Researcher: What is the target?

Modeller: A GNAT acetyltransferase domain-containing protein from Actinoplanes, possibly just one domain of it. The site is a largely hydrophobic helical surface and its neighbouring loops.

Researcher: The binder is a nanobody, and both chains are numbered sequentially.

The target is: MAGADWTPDLSLEVHVAFQLRIVTDPPADLIRLGAVHEGELVGYVDLHGHEPRRRELGYVIGDSHRWGRGYGGAAARAGLAYGFGVLGLTEIWAEALTGNTASVRILQGLGMTEIDHGAPGPYRRFTISVGS

The starting design is: QVQLVESGGGLVQAGDSLTLSCAASGRTDSIDTAGWFRQHPGKEREFVASIFVSNGSTYYADSVKGRFTISRDDVKNMVYLQMNSLKPEDTAVYYCAALVLSSTDETATFYRYWGQGTQVTVSS

Predicted complex (target, then binder):
Amino acid sequence: MAGADWTPDLSLEVHVAFQLRIVTDPPADLIRLGAVHEGELVGYVDLHGHEPRRRELGYVIGDSHRWGRGYGGAAARAGLAYGFGVLGLTEIWAEALTGNTASVRILQGLGMTEIDHGAPGPYRRFTISVGS
Amino acid sequence: QVQLVESGGGLVQAGDSLTLSCAASGRTDSIDTAGWFRQHPGKEREFVASIFVSNGSTYYADSVKGRFTISRDDVKNMVYLQMNSLKPEDTAVYYCAALVLSSTDETATFYRYWGQGTQVTVSS
């Protein structure tokens, strides 16, 4: 579920777009964070999986009237920063439905690289590893 | 590129306080997140605390909440870890870490830099 589009010019500062707040009592393989913007909960960011250094990124922006305002990209960016900077992950991956151009643009704009080209199914898979 | 140098480690007794410092140099204006990890003997590095540069949000491992405080001084390019009520299980090498967001016109890339570490030993 991705409907937000955020221009991927990350040379411009958007560093205060989201605060991430841990959601209590998630399923055992899920870390779910509330995406908060200007004191308001606008969606969720998920990092899920069982691997110690690798998780899947998901994000959801709650109200459809917020779609197209850059919240999806901001949430995805905040999720990457949390996964790498707090959880110590070395790799994060994500999937987008093949026809979901907005989500694909967001993931590509965040430096994620498409993998598993030609695999059957309706999803495109992207990955990013922290450098150095 | 960012270089990080930790200082302030040492030997203390249980219940003591200690402040770790991390001096950042290089492209410090690109730092997105700064933080501290620690490594116990024979184990992998584990998260301790982080601070987001954009809004000052802080995050802590459950084992240190209420005892440790992370802070940042932008003018000095310093990140601090105030450690209160230290326990023997806090004994570890502490590493400063910086997550750098490097942007071009078209994409962004995250890089993680580490300091060389500073030893903290807490005797009972």

Modeller: All structures and outcomes here are computed predictions, untested by experiment.

Researcher: In the binder's CDR3, R112 hydrogen-bonds to the backbone of target F84 and L89, rests against G88 and V130, and pairs main chains with G131. Is R112M likely to make the binder stickier?

Modeller: No, likely less sticky, with no reliable placement on the target. Methionine is long but cannot donate hydrogen bonds, which those backbone carbonyls probably need.

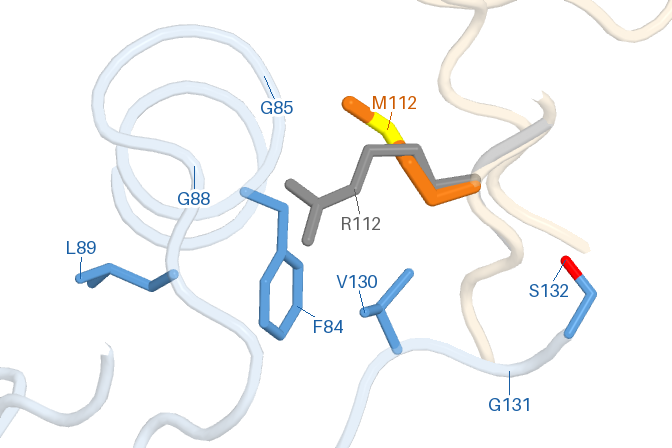
R112M laid onto the starting pose near target F84, L89 and G131, with the old side chain gray, the new one orange and the target blue. Throughout, dashed lines are the polar contacts of just the one model drawn; the text goes by what most predictions agree on, which may be fewer bonds.

Researcher: Take N55V+Y59G+T107K. In CDR2, N55 bonds to the backbone of target F18, while Y59 bonds to that of L20 and lies against L20, Y82 and V86. In CDR3, T107 grazes target Q108 and G111. Does this strengthen or weaken binding?

Modeller: It is predicted to weaken it, leaving the pose uncertain. Glycine removes a whole aromatic ring, a plausible cost, but the three mutations cannot be judged separately.

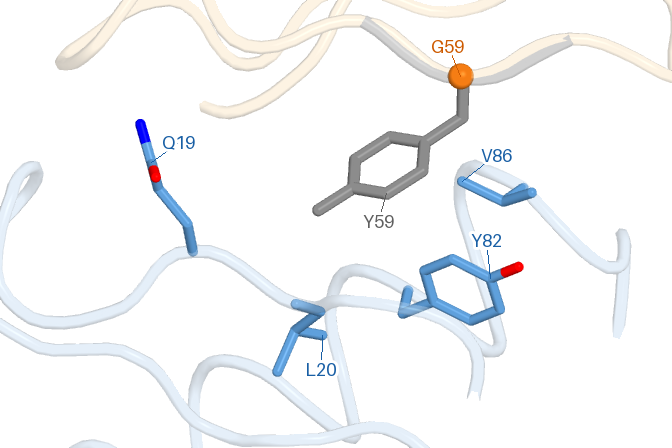
Y59G laid onto the starting pose beside target L20, Y82 and V86.

Researcher: Now T107Q+A108I+F110L, all in CDR3. T107 is peripheral, and A108 brushes target L10, G109, L110 and G111. Binder F110 sits against target L80, A81 and F84, pairing main chains with G131. Does this candidate outperform the baseline?

Modeller: No, it is predicted to underperform, and no dependable pose emerges. Leucine may cover too little hydrophobic surface, or the larger neighbours may crowd the loop.

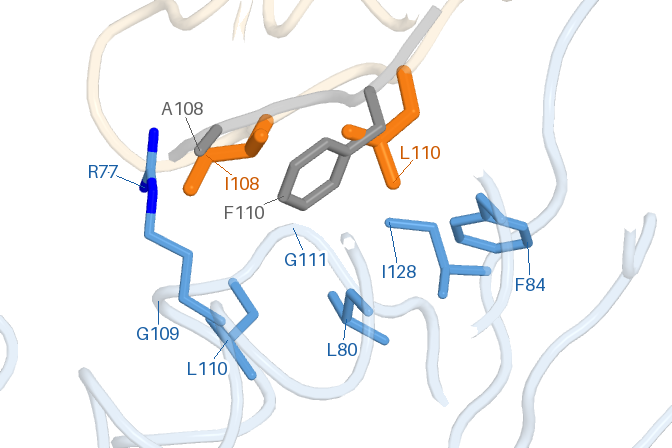
F110L and A108I near target L80, F84 and L110.

Researcher: R112F replaces the arginine that reaches the backbone of target F84 and L89. Is it worth pursuing?

Modeller: No, it is expected to bind worse, with its position unresolved. An aromatic ring apparently cannot compensate for arginine's hydrogen bonds.

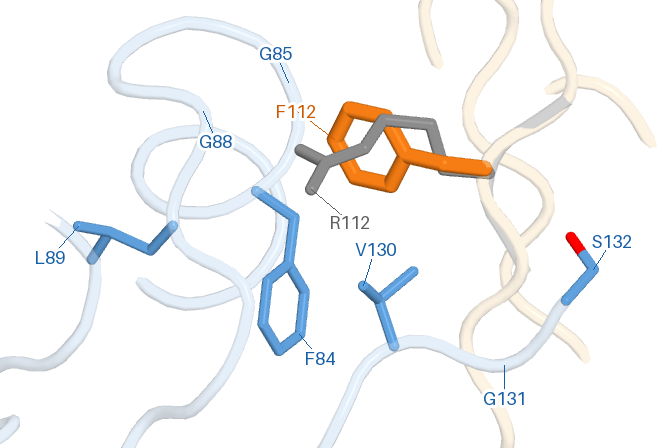
R112F laid onto the starting pose near target F84, L89 and V130.

Researcher: Which direction does binding move with F110Q alone, replacing the ring against target L80, A81 and F84?

Modeller: Downward in the prediction, without a trustworthy pose. A polar amide probably makes a poor partner for that nonpolar patch.

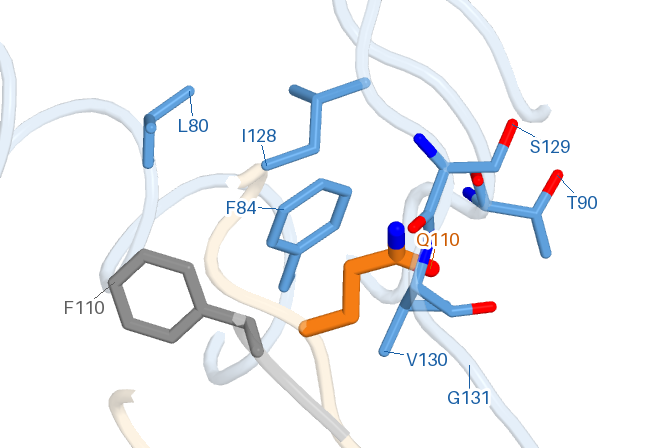
F110Q laid onto the starting pose near target L80, F84 and I128.

Researcher: Y59H changes the tyrosine touching target L20, Y82 and V86. Is it likely to be stickier?

Modeller: No, likely less sticky, and the binder has no clear placement. Histidine is aromatic too, but perhaps too small and polar for these hydrophobic neighbours.

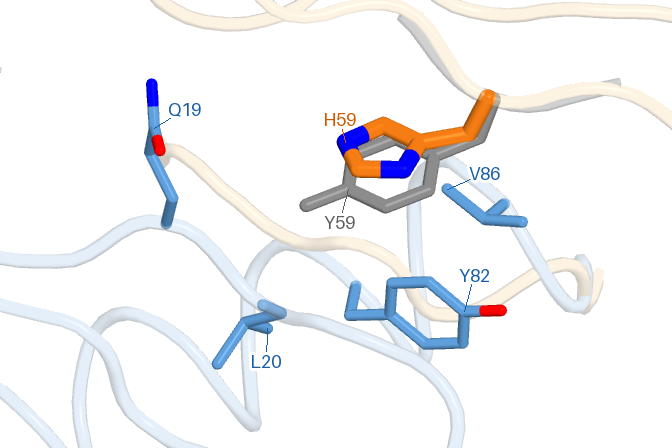
Y59H laid onto the starting pose beside target L20, Y82 and V86.

Researcher: Does R112L, at the arginine bonded to target F84 and L89, strengthen or weaken binding?

Modeller: It is predicted to weaken it, with no convincing pose. Leucine could suit target V130, but offers the carbonyls nothing.

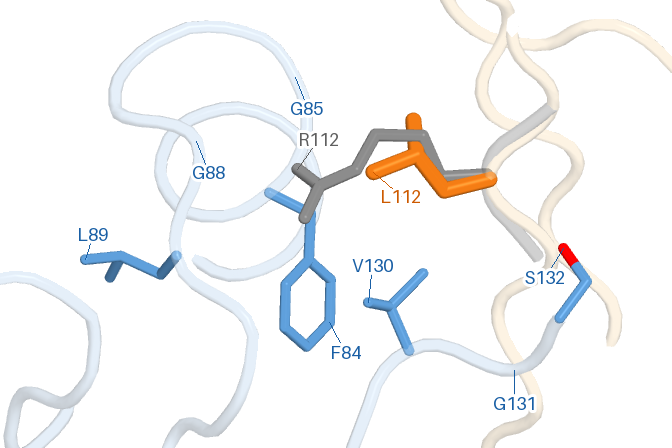
R112L laid onto the starting pose near target F84, L89 and V130.

Researcher: Does R112I, replacing the same backbone-binding arginine, outperform the baseline?

Modeller: No, it underperforms in the prediction, and its pose is doubtful. All four hydrophobic replacements fall short, suggesting that arginine's charged, hydrogen-bonding tip matters.

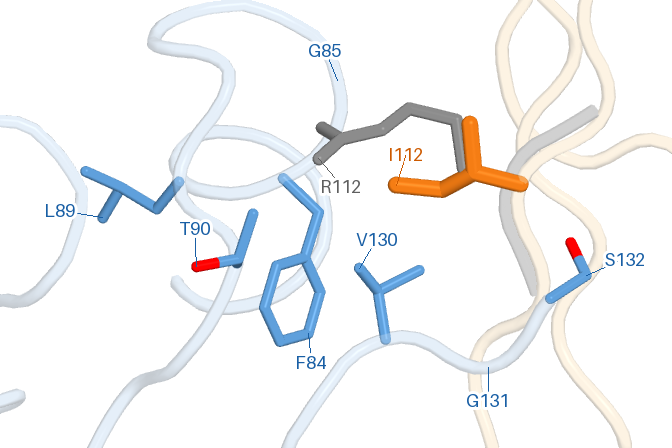
R112I laid onto the starting pose near target F84, L89 and V130.

Researcher: In CDR1, D32 forms a salt bridge with target R77. Is D32K worth pursuing?

Modeller: No, it is expected to bind worse, and no firm pose appears. Lysine puts a positive charge near arginine, presumably turning attraction into repulsion.

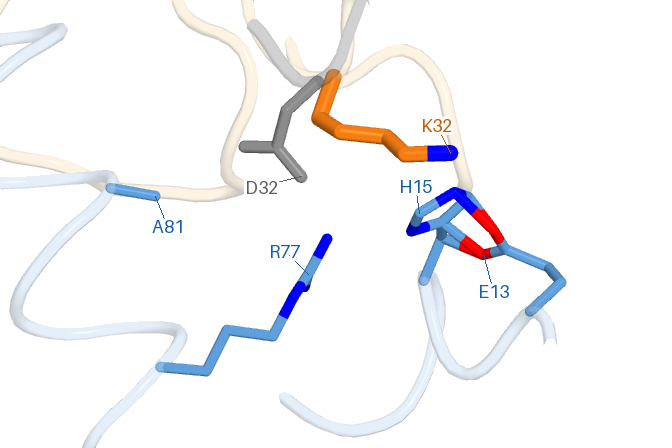
D32K laid onto the starting pose near target H15 and R77.

Researcher: L99, in CDR3, nestles against target A81 and F84. Which direction does binding move with L99Y?

Modeller: Predicted binding moves downward, and the placement becomes unreliable. Tyrosine may be too bulky this close to the helix. The starting design remains the baseline.

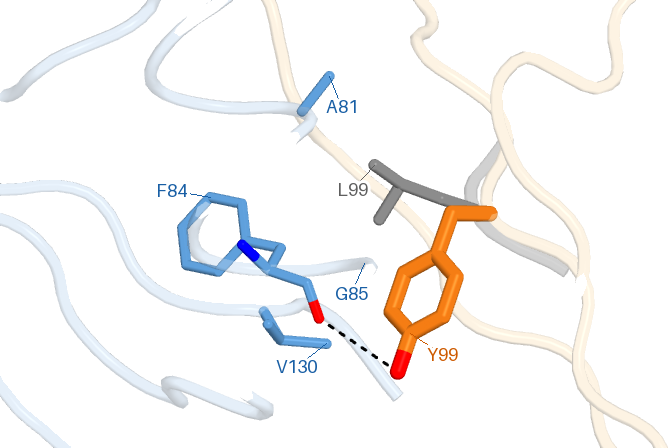
L99Y near target A81, F84 and G85.

Researcher: D32E changes the aspartate paired with target R77. Is it likely to make the binder stickier?

Modeller: Yes, likely much stickier, and it becomes the baseline. E32 makes the same salt bridge, so the contacts alone don't explain so large a gain. Glutamate keeps the negative charge and adds a methylene, which may let it meet R77 with less strain.

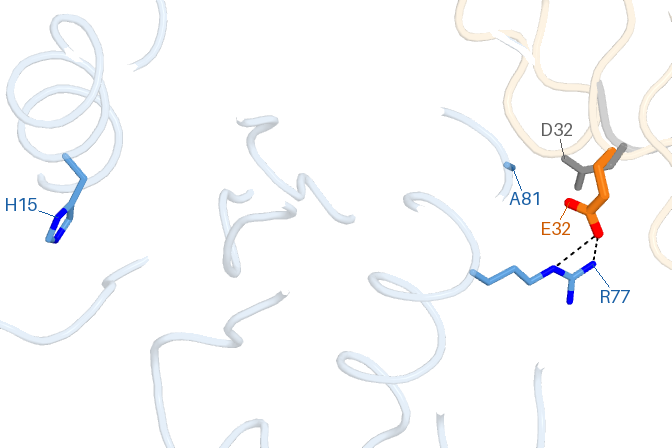
D32E near target H15, R77 and A81.

Researcher: In CDR3, Y111 leans on target G131. Does adding Y111S strengthen or weaken binding?

Modeller: It is predicted to strengthen it, so it is carried forward. S111 only skims target V130, but other contacts shift. Binder E32 now also lies against R77, and F110 reaches I128. Binder F110 and R112 lose their main-chain pairing with G131. R112 also leaves G88, and bonds to G131's backbone through its side chain instead. Removing the bulky ring may let the loop settle differently.

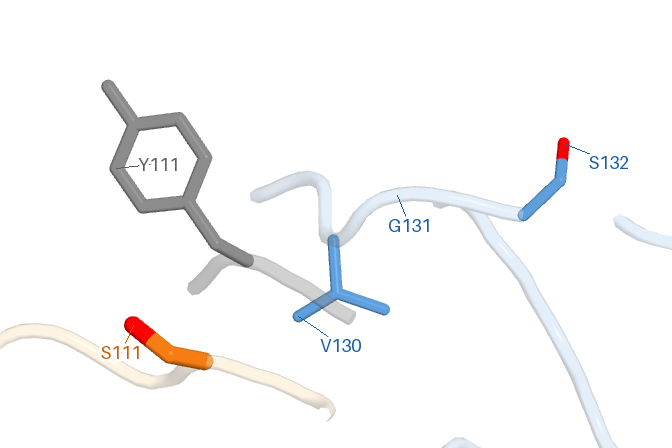
Y111S near target V130, G131 and S132.

Researcher: Consider F52I+S57P+S111T. In CDR2, F52 rests against target A81 and Y82, and S57 grazes Q19. S111 skims target V130. Does this outperform the baseline?

Modeller: No, it is predicted to underperform badly, with no credible pose, so the baseline stands. Losing the ring could loosen the helix contact, and proline could distort CDR2, but no mutation is isolated.

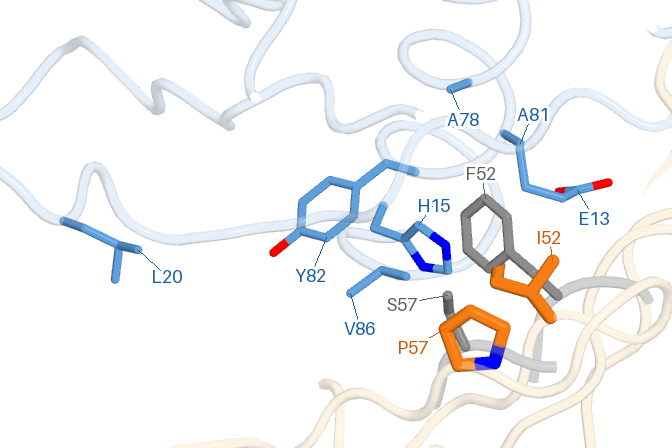
F52I and S57P near target L20, A81 and Y82.

Researcher: Take N55S+S57I+F110W. In this baseline, N55 bonds to the backbone of target A17 and F18, S57 grazes Q19, and F110 contacts L80, F84 and I128. Is it worth pursuing?

Modeller: Yes, it is expected to bind better, and all three mutations enter the baseline. S55 and I57 make no lasting target contact. W110 keeps phenylalanine's partners, adds R77 and A81, and hydrogen-bonds to the backbone of target L110. A broader ring with an NH donor plausibly suits this patch, though the gain belongs to the three together.

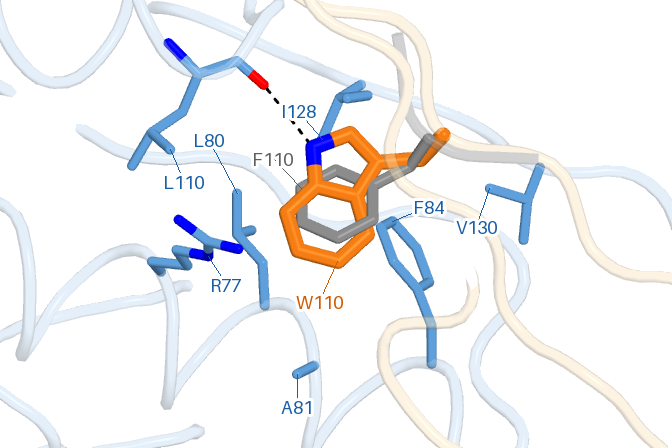
F110W among target R77, L80, F84, L110 and I128.

Researcher: Y59 now touches target Y82 and V86, without its original hydrogen bond. Which direction does binding move with Y59F?

Modeller: Nowhere; predicted binding stays about flat, so tyrosine stays. F59 keeps both contacts and adds target L20. The hydroxyl seems dispensable here, and the histidine result suggests that a hydrophobic ring is what counts.

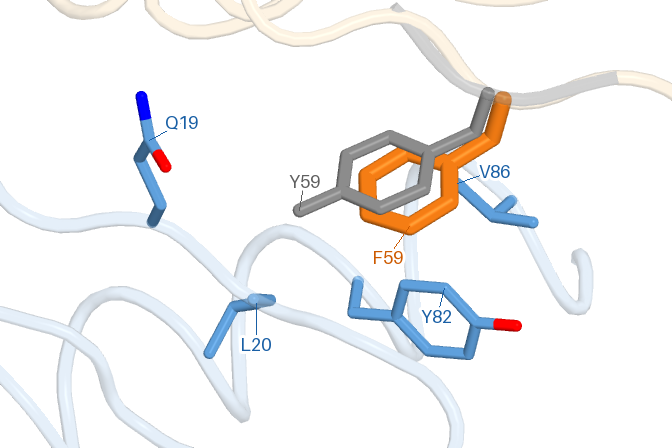
Y59F beside target L20, Y82 and V86.

Researcher: S111A changes the serine skimming target V130. Is it likely to be stickier?

Modeller: No, likely about unchanged, so serine stays. A111 touches V130 just as lightly, suggesting that small size matters more than the hydroxyl.

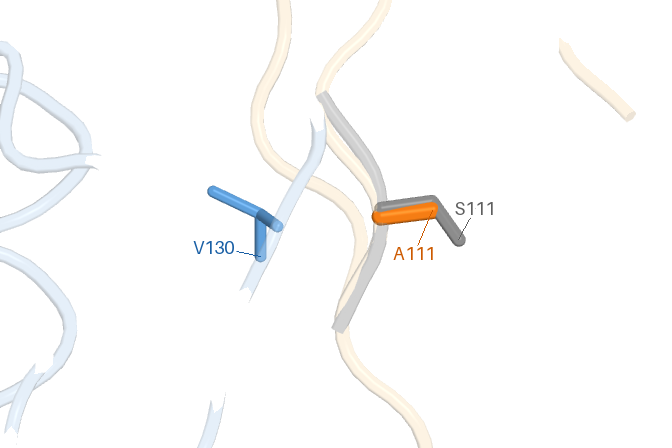
S111A beside target V130.

Researcher: Which design is best overall?

Modeller: It is D32E+N55S+S57I+F110W+Y111S, predicted to bind far better than the start, with a confidently modelled interface.

Its sequence is: QVQLVESGGGLVQAGDSLTLSCAASGRTDSIETAGWFRQHPGKEREFVASIFVSSGITYYADSVKGRFTISRDDVKNMVYLQMNSLKPEDTAVYYCAALVLSSTDETATWSRYWGQGTQVTVSS

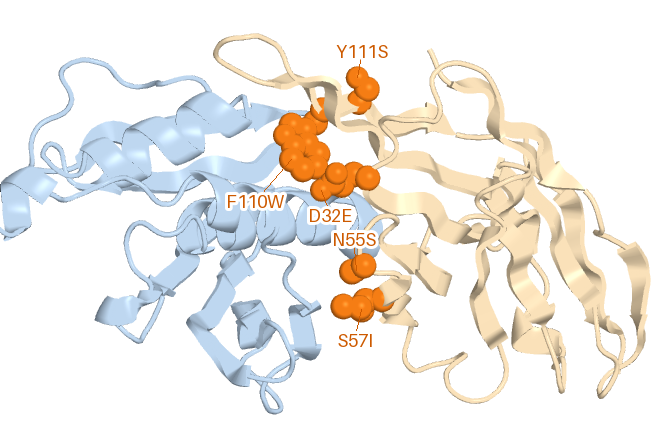
The final complex, with the target pale blue, the binder pale orange and the side chains that differ from the start as orange spheres.

Researcher: What does this target want from a binder?

Modeller: The predictions favor hydrophobic cover for its helix, flanked by polar anchors. On the binder, that means leucine at 99 against target A81 and F84, a phenylalanine or tyrosine at 59 against Y82 and V86, and a large aromatic at 110 against L80, F84 and I128. Tryptophan there, and the retained F52, are supported only by combined mutations. The anchors are an acid at 32, preferably glutamate, facing target R77, and arginine at 112 for the backbone of F84, L89 and G131. Binder position 111 does well with serine or alanine.

The binder's framework also takes part, though no candidate probes it: F37 meets target G88, F47 meets V86, E44 pairs with R53, and W114 meets S132. The predictions argue against lysine at binder position 32, hydrophobic replacements at 112, tyrosine at 99, histidine at 59 and glutamine at 110.